# Binder changes against the RfaH surface

The target is RfaH from Rahnella, a transcription/translation regulatory transformer protein whose family is known for a domain that can switch fold. The binder is a 63-residue minibinder.

Target sequence: MDSSLNARWYVIQTKPYKEVFAKEQLEKRDVNCYLPVITPLTEYGRRKKSSFSRKSECYEGVPFFPRYFFAEFDVEYIHTTRIKSTPGVSNIVNFGGVPATMTGREIVELQNQIERIIPHLLAEATPKKGEHVEIISGSFEGMPAIFEAGDGDKRSILLMELLGNTLRHSIENCDFKLLK

Starting binder sequence: MSFLEEAYKRLEENEELKKKYLKNKEKFFKEELKMMVKYQAAKSEEERKKVLEEFEEFLKKLE

## The site and the starting interface

Every structure and every statement about binding here comes from computation; nothing has been measured.

The starting binder faces a largely apolar surface. Its helix 1 places L4 on the target's Y68, a strand residue. Helix 2 does most of the work: K25, E26 and F29 lie against F95 in a target loop, and F29 also reaches V11, A100 and M102. L33 covers F65, F70 and M102, M36 meets F65, and V37 meets F64, F65 and I114. Polar contacts frame this core. K30 forms a salt bridge with E106 on a target helix, and the side chain of Q40 hydrogen-bonds to the backbone of P63. K34 rests on Q113 and A41 on L121.

Each variant below is compared with the reference, the best design so far. The starting binder is the first reference.

## E26K and K34L

This variant carries two changes in helix 2, E26K and K34L, and is expected to bind about as well as the reference, which stays in place. E26 lies against the target's F95, and K26 does the same despite its reversed charge. K34 rests on Q113, whereas L34 only grazes L110 and Q113. A likely reading is that neither position depends strongly on charge.

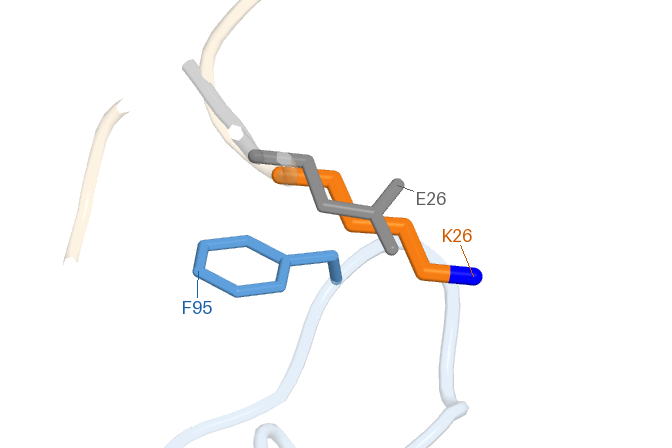
E26K in close-up, with the old side chain in gray, the new one in orange and the target's F95 in blue. The close-ups each come from a single predicted structure, whose polar contacts are dashed; a bond that most other predictions lack is treated as absent in the text.

## L4V, F29H and Q40E

Combining L4V in helix 1 with F29H and Q40E in helix 2 gives a variant whose predicted binding is essentially unchanged, so the reference is kept. The pose shifts. V4 touches Y68 and V93 only lightly, H29 loses the steady contacts F29 had, and E40 keeps to F64 and F65 without the hydrogen bond to P63. K30 also loses its salt bridge with E106. In exchange, S2 hydrogen-bonds to Y68 and E5 pairs with R67. These gains may offset the losses.

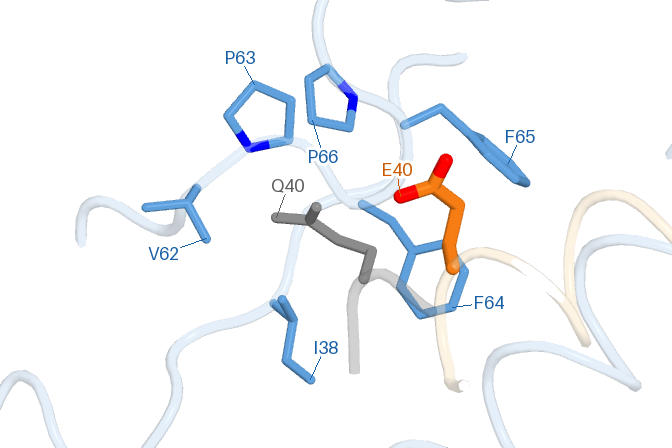
Q40E in close-up, beside target residues including P63, F64 and F65.

## K25E, Q40Y and A41Y

With K25E, Q40Y and A41Y together in helix 2, the variant is expected to be a weaker binder, and the reference does not change. The model settles on no reliable pose, so only the old contacts can be read: K25 on F95, Q40 on F64 and the P63 backbone, A41 on L121. Tyrosine is far larger than alanine, so crowding near L121 is one possible cause, but the three changes cannot be separated.

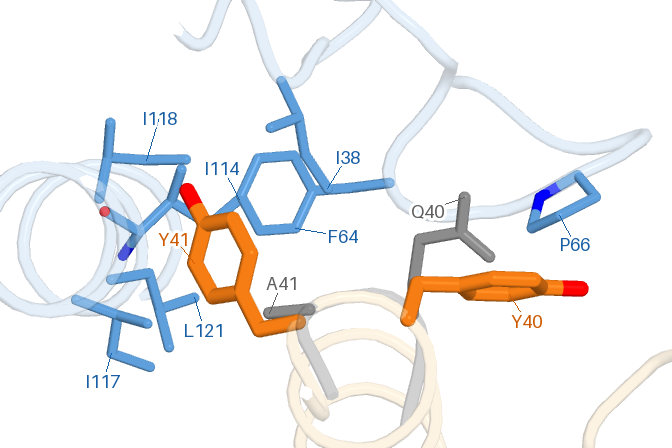
Q40Y and A41Y, with the variant laid onto the earlier design's pose, near target residues including F64, I117 and L121.

## F29E, K34I and Q40M

Here helix 2 takes F29E, K34I and Q40M. The variant is predicted to be a weaker binder and is set aside. In the reference, F29 sits among V11, F95, A100 and M102, K34 on Q113, and Q40 against F64 and the P63 backbone. No dependable pose replaces these contacts. A negative charge at position 29 probably suits such apolar neighbors poorly, though the other two changes may contribute.

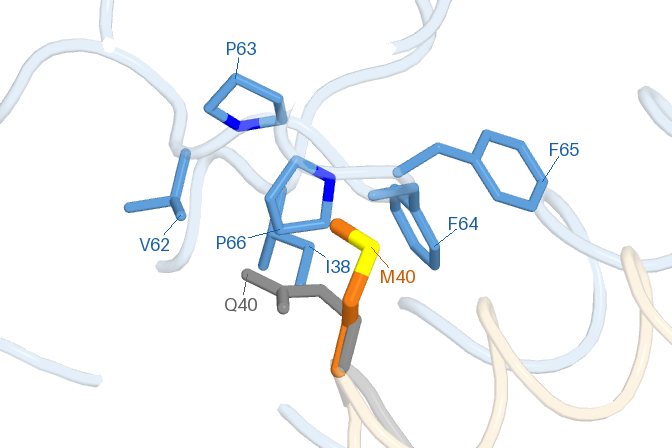
Q40M, with the variant laid onto the earlier design's pose, near target residues including P63, F64 and F65.

## K34T and V37A

Two helix 2 side chains become smaller in this variant, through K34T and V37A, and its expected binding is about level with the reference, which remains. T34 has no lasting contact where K34 met Q113. A37 still covers F64 and F65 but gives up I114. Nearby, F29 gains V93, while F29 and L33 both lose M102. The retained contact with the two phenylalanines may explain why the smaller residue is tolerated.

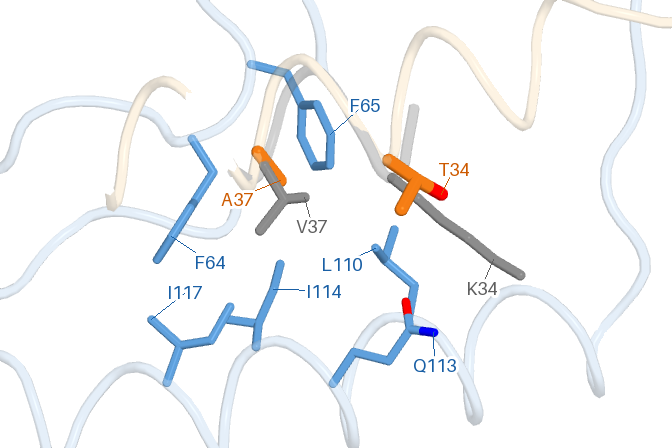
V37A and K34T in close-up, beside target residues including F64, F65 and Q113.

## K25M, K30W and V37Y

K25M, K30W and V37Y all fall in helix 2, and the variant combining them is expected to be a weaker binder; the reference carries on. The old residues meet F95 (K25), E106 (K30, through a salt bridge) and F64, F65 and I114 (V37). The new arrangement cannot be modelled with confidence. Tyrosine may be too bulky where valine fits, but no single change can be blamed.

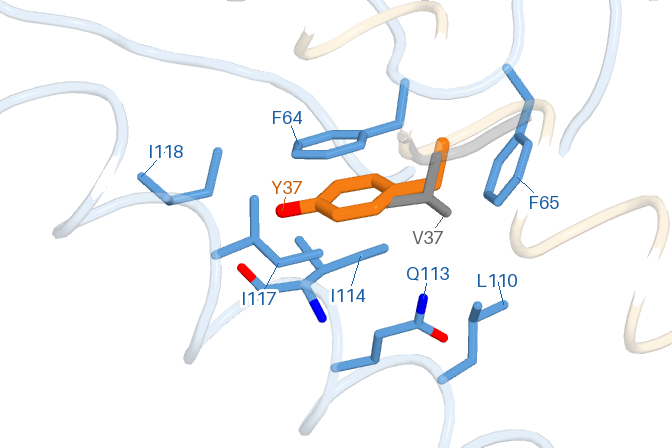
V37Y, with the variant laid onto the earlier design's pose, near target residues including F64, F65 and I114.

## K25R, M36F and A41L

This variant makes three substitutions in helix 2, K25R, M36F and A41L, and comes out as a weaker predicted binder, leaving the reference as it is. K25R preserves the positive charge beside F95. M36F exchanges one apolar side chain for another at F65, and A41L adds bulk facing L121. That extra size is a plausible problem, but with no trustworthy pose the contacts do not settle the matter.

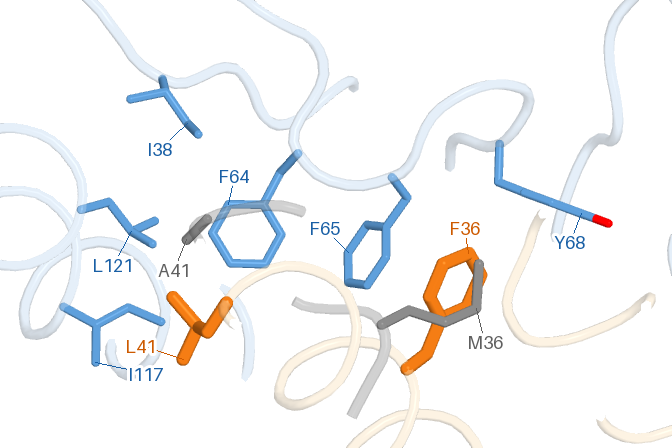
M36F and A41L in close-up, beside target residues including F65, Y68 and L121.

## K30V, L33A and M36I

Changing K30V, L33A and M36I in helix 2 yields a variant expected to be a weaker binder, so it is not carried forward. K30 pairs with E106 in the reference, L33 covers F65, F70 and M102, and M36 lies on F65. The variant's own pose is uncertain. Alanine offers much less apolar surface than leucine, which could weaken the middle of the interface, though the effect is not isolated.

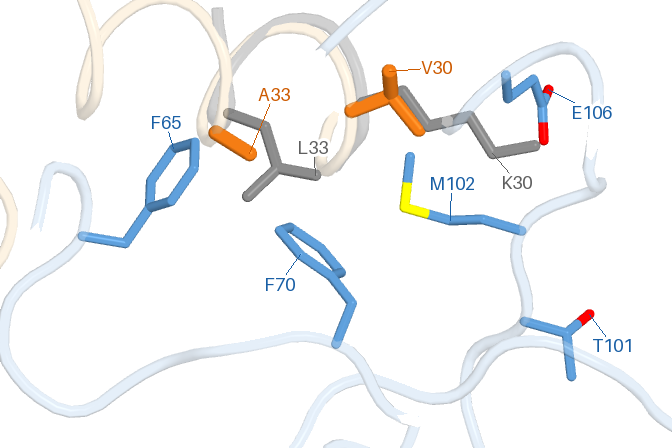
K30V and L33A, with the variant laid onto the earlier design's pose, near target residues including F65, F70 and E106.

## R10A, K34Y and K43P

R10A in helix 1, K34Y in helix 2 and K43P in the loop beyond it make a variant that is predicted to bind more weakly; the reference holds. None of the three original residues is a major anchor: R10 has no steady contact, K34 rests on Q113, and K43 only brushes L121 and E124. The lost contacts therefore do not explain the result, and the new pose is too uncertain to help.

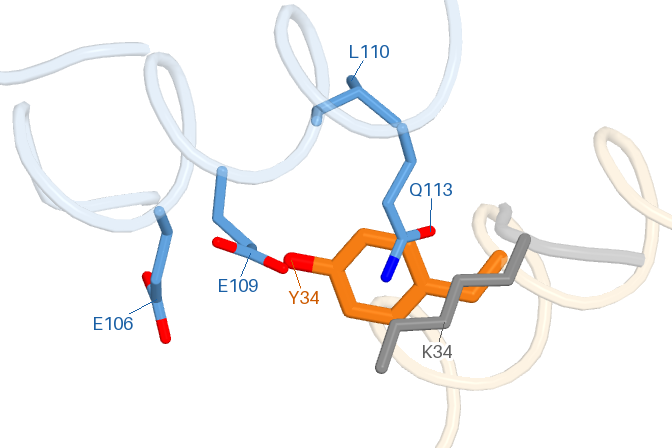
K34Y in close-up, beside target residues including E106, L110 and Q113.

## L11F, F29H and E32F

L11F in helix 1 joins F29H and E32F in helix 2, and this variant is expected to be a stronger binder. It becomes the new reference. L11 and E32 have no steady contact beforehand; F11 and F32 both settle on F95. H29 gives up the broad packing of F29 for A100 and T101, with a side-chain hydrogen bond to the T101 backbone. The pose shifts: Y8 now hydrogen-bonds to the N94 backbone, while K25 and E26 leave F95 and K30 loses its salt bridge. The added aromatic surface around F95 probably helps, but the three changes act together.

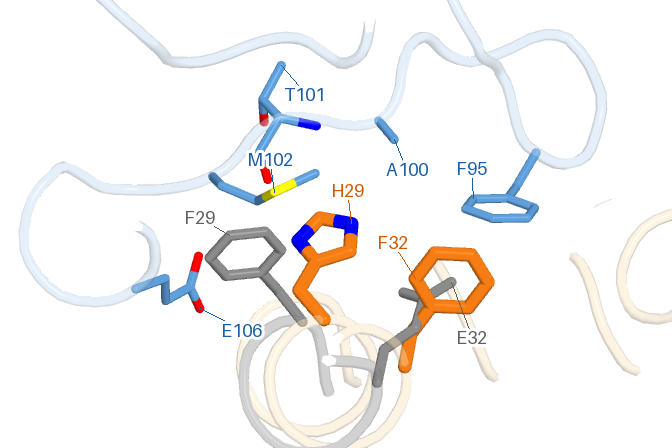
F29H and E32F, with the old binder laid onto the new pose, near target residues including F95, A100 and T101.

## Y8F, K18R and F28L

On the new reference, Y8F in helix 1 with K18R and F28L in helix 2 gives a variant expected to be a much weaker binder, and it is dropped. Y8 and F28 both lie on F95; Y8 also hydrogen-bonds to the N94 backbone, and K18 to that of G96. Phenylalanine cannot make the hydrogen bond of Y8, which may contribute. Still, all three changes are modest, and without a firm pose the size of the loss is unexplained.

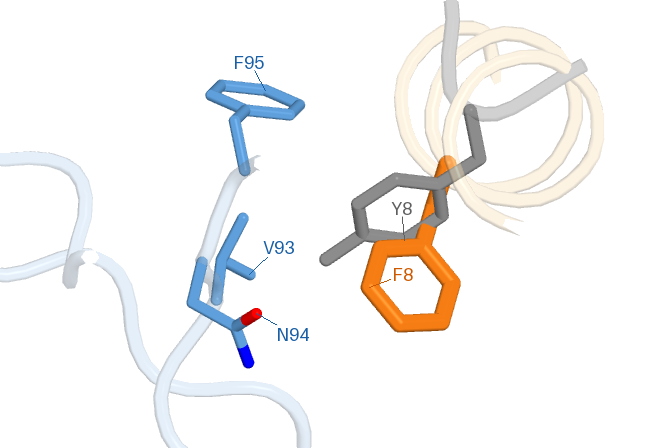
Y8F in close-up, beside the target's V93, N94 and F95.

## Y21S, L22F and K34H

The helix 2 changes Y21S, L22F and K34H produce a variant predicted to be a much weaker binder, so the reference is unchanged. Y21 covers F95 and L22 covers V98, while K34 barely meets Q113. Serine is small and polar, so Y21S probably strips aromatic cover from F95. The uncertain pose leaves the share of each change open.

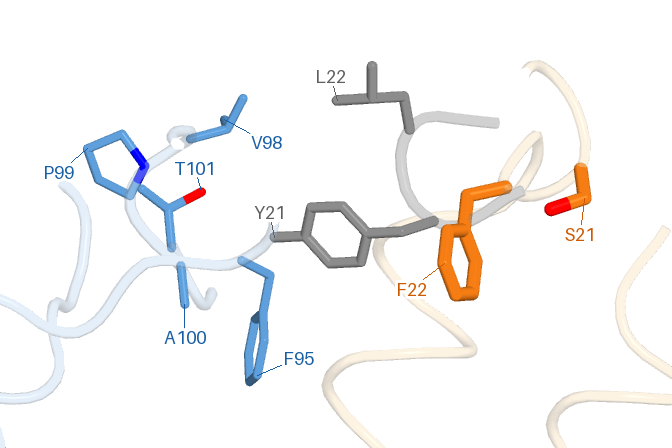
Y21S and L22F, with the variant laid onto the earlier design's pose, near target residues including F95 and V98.

## H29K and Q40M

Only H29K and Q40M, both in helix 2, separate this variant from the reference, yet it is expected to be a far weaker binder and goes no further. H29 meets A100 and T101 and hydrogen-bonds to the T101 backbone; Q40 lies on F64 and F65. Neither replacement has a pose that can be relied on. Lysine's full positive charge may fit poorly beside A100, but Q40M could matter equally.

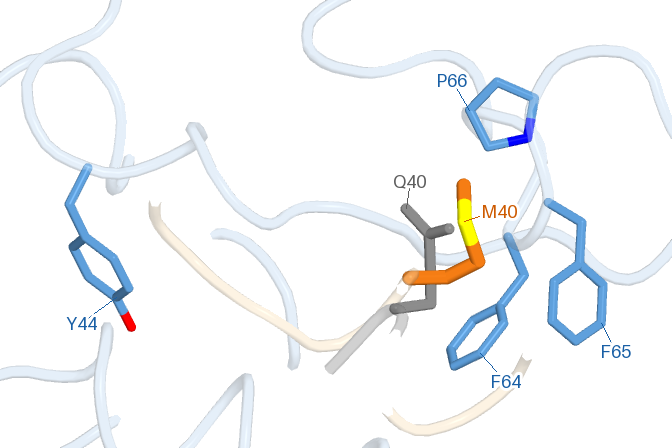
Q40M in close-up, beside target residues including F64, F65 and P66.

## S2D and F32V

S2D, in the loop before helix 1, is paired with F32V in helix 2. The variant is expected to be a much stronger binder and becomes the reference. S2 scarcely touches Y68, whereas D2 packs on it, hydrogen-bonds to it and forms a salt bridge with R67. E5 also pairs with R67. V32 has only slight contact with F95, but A7 now covers that residue and F11 reaches G96. Y8, meanwhile, loses F95 and the N94 backbone. Negative charge near R67 is the likeliest benefit, though F32V is not tested apart from it.

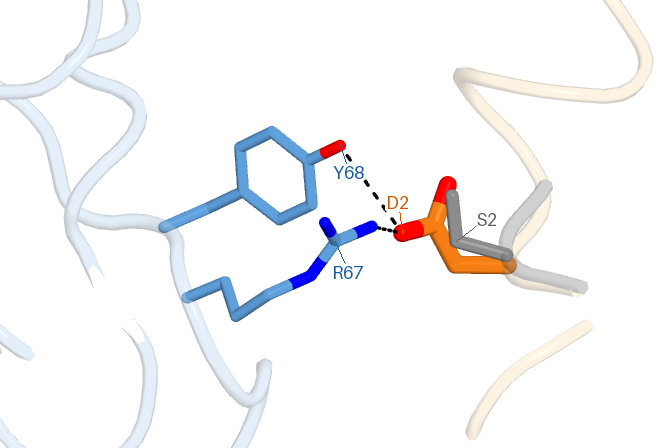
S2D in close-up, beside the target's R67 and Y68.

## L4V, V32F and Q40E

This variant brings L4V in helix 1 together with V32F and Q40E in helix 2. It is expected to be a stronger binder than the reference and takes its place. V4 keeps the contacts of L4 with Y68 and V93. F32 packs on V93 and F95, and Y8 regains F95 and its hydrogen bond to the N94 backbone. E40 stays on F64 and F65 but loses Q40's hydrogen bond to the F64 backbone. The return of an aromatic ring at position 32 may help most, but the changes are not separated.

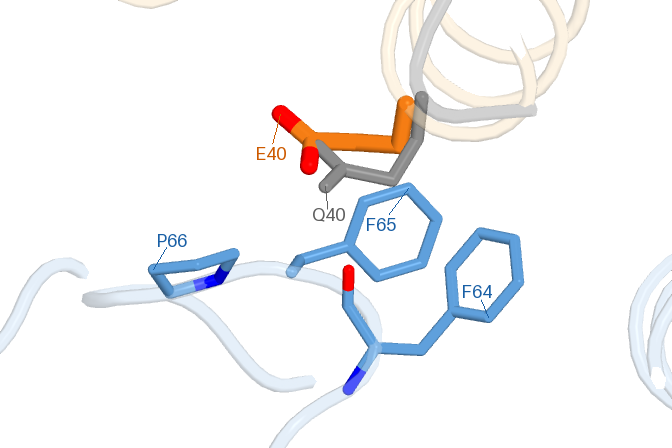
Q40E in close-up, beside the target's F64, F65 and P66.

## D2Y and F11E

D2Y in the N-terminal loop and F11E in helix 1 together give a variant expected to be a far weaker binder, so the reference stands. D2 hydrogen-bonds to Y68 and F11 packs on F95 and G96. In the variant the pose is different, and neither Y2 nor E11 holds a steady target contact. Replacing an apolar ring with a negative charge at position 11 probably costs the F95 contact, though D2Y may share the blame.

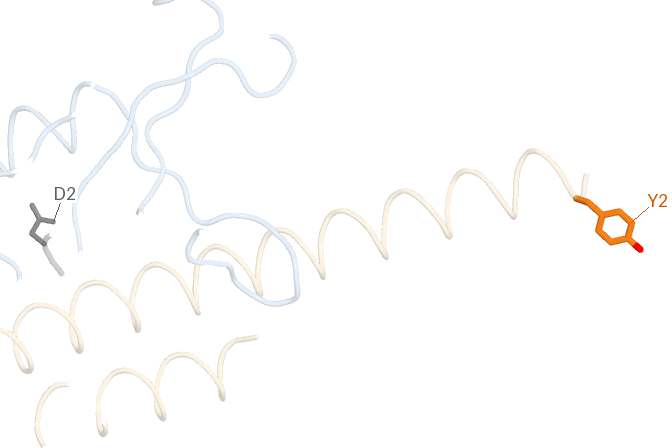
D2Y, with the old binder laid onto the new pose; no target residue is close enough to be drawn.

## The final design

The final design is the reference that carries V4, F32 and E40 along with the earlier D2, F11 and H29. It is expected to be a far stronger binder than the starting design, and its predicted interface is confident.

Final binder sequence: MDFVEEAYKRFEENEELKKKYLKNKEKFHKEFLKMMVKYEAAKSEEERKKVLEEFEEFLKKLE

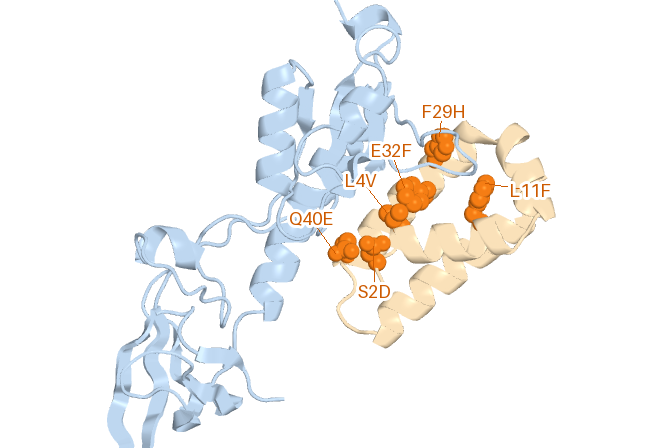
The whole final complex, with the target in pale blue, the binder in pale orange and the side chains that differ from the start as orange spheres.

## What this target wants from a binder

The predictions favor an apolar, largely aromatic cluster around the target's F95. In the final design, A7, Y8, F11, Y21, F28 and F32 all contact it. Position 11 appears to want an aromatic ring rather than a charge. Position 32 also seems to suit phenylalanine, although valine appears in one improved combination.

Around R67 and Y68, the predictions favor acidic side chains at positions 2 and 5: in the final model D2 hydrogen-bonds to Y68 and E5 pairs with R67. Position 4 needs only a modest apolar residue, and valine serves.

Further along helix 2, L33, M36 and V37 supply apolar cover for F65 and its neighbors. Alanine is tolerated at 37, while bulkier tyrosine there, or leucine or tyrosine at 41, occurs only in weaker combinations. Position 29 favors histidine near A100 and T101, and both charged replacements, glutamate and lysine, accompany losses. Position 40 accepts glutamine or glutamate against F64 and F65; methionine and tyrosine appear only in weaker variants. Position 34 contributes little contact and offers no clear rule.

Most of these changes are tested in company, so the lessons are tendencies within the predictions, not isolated effects.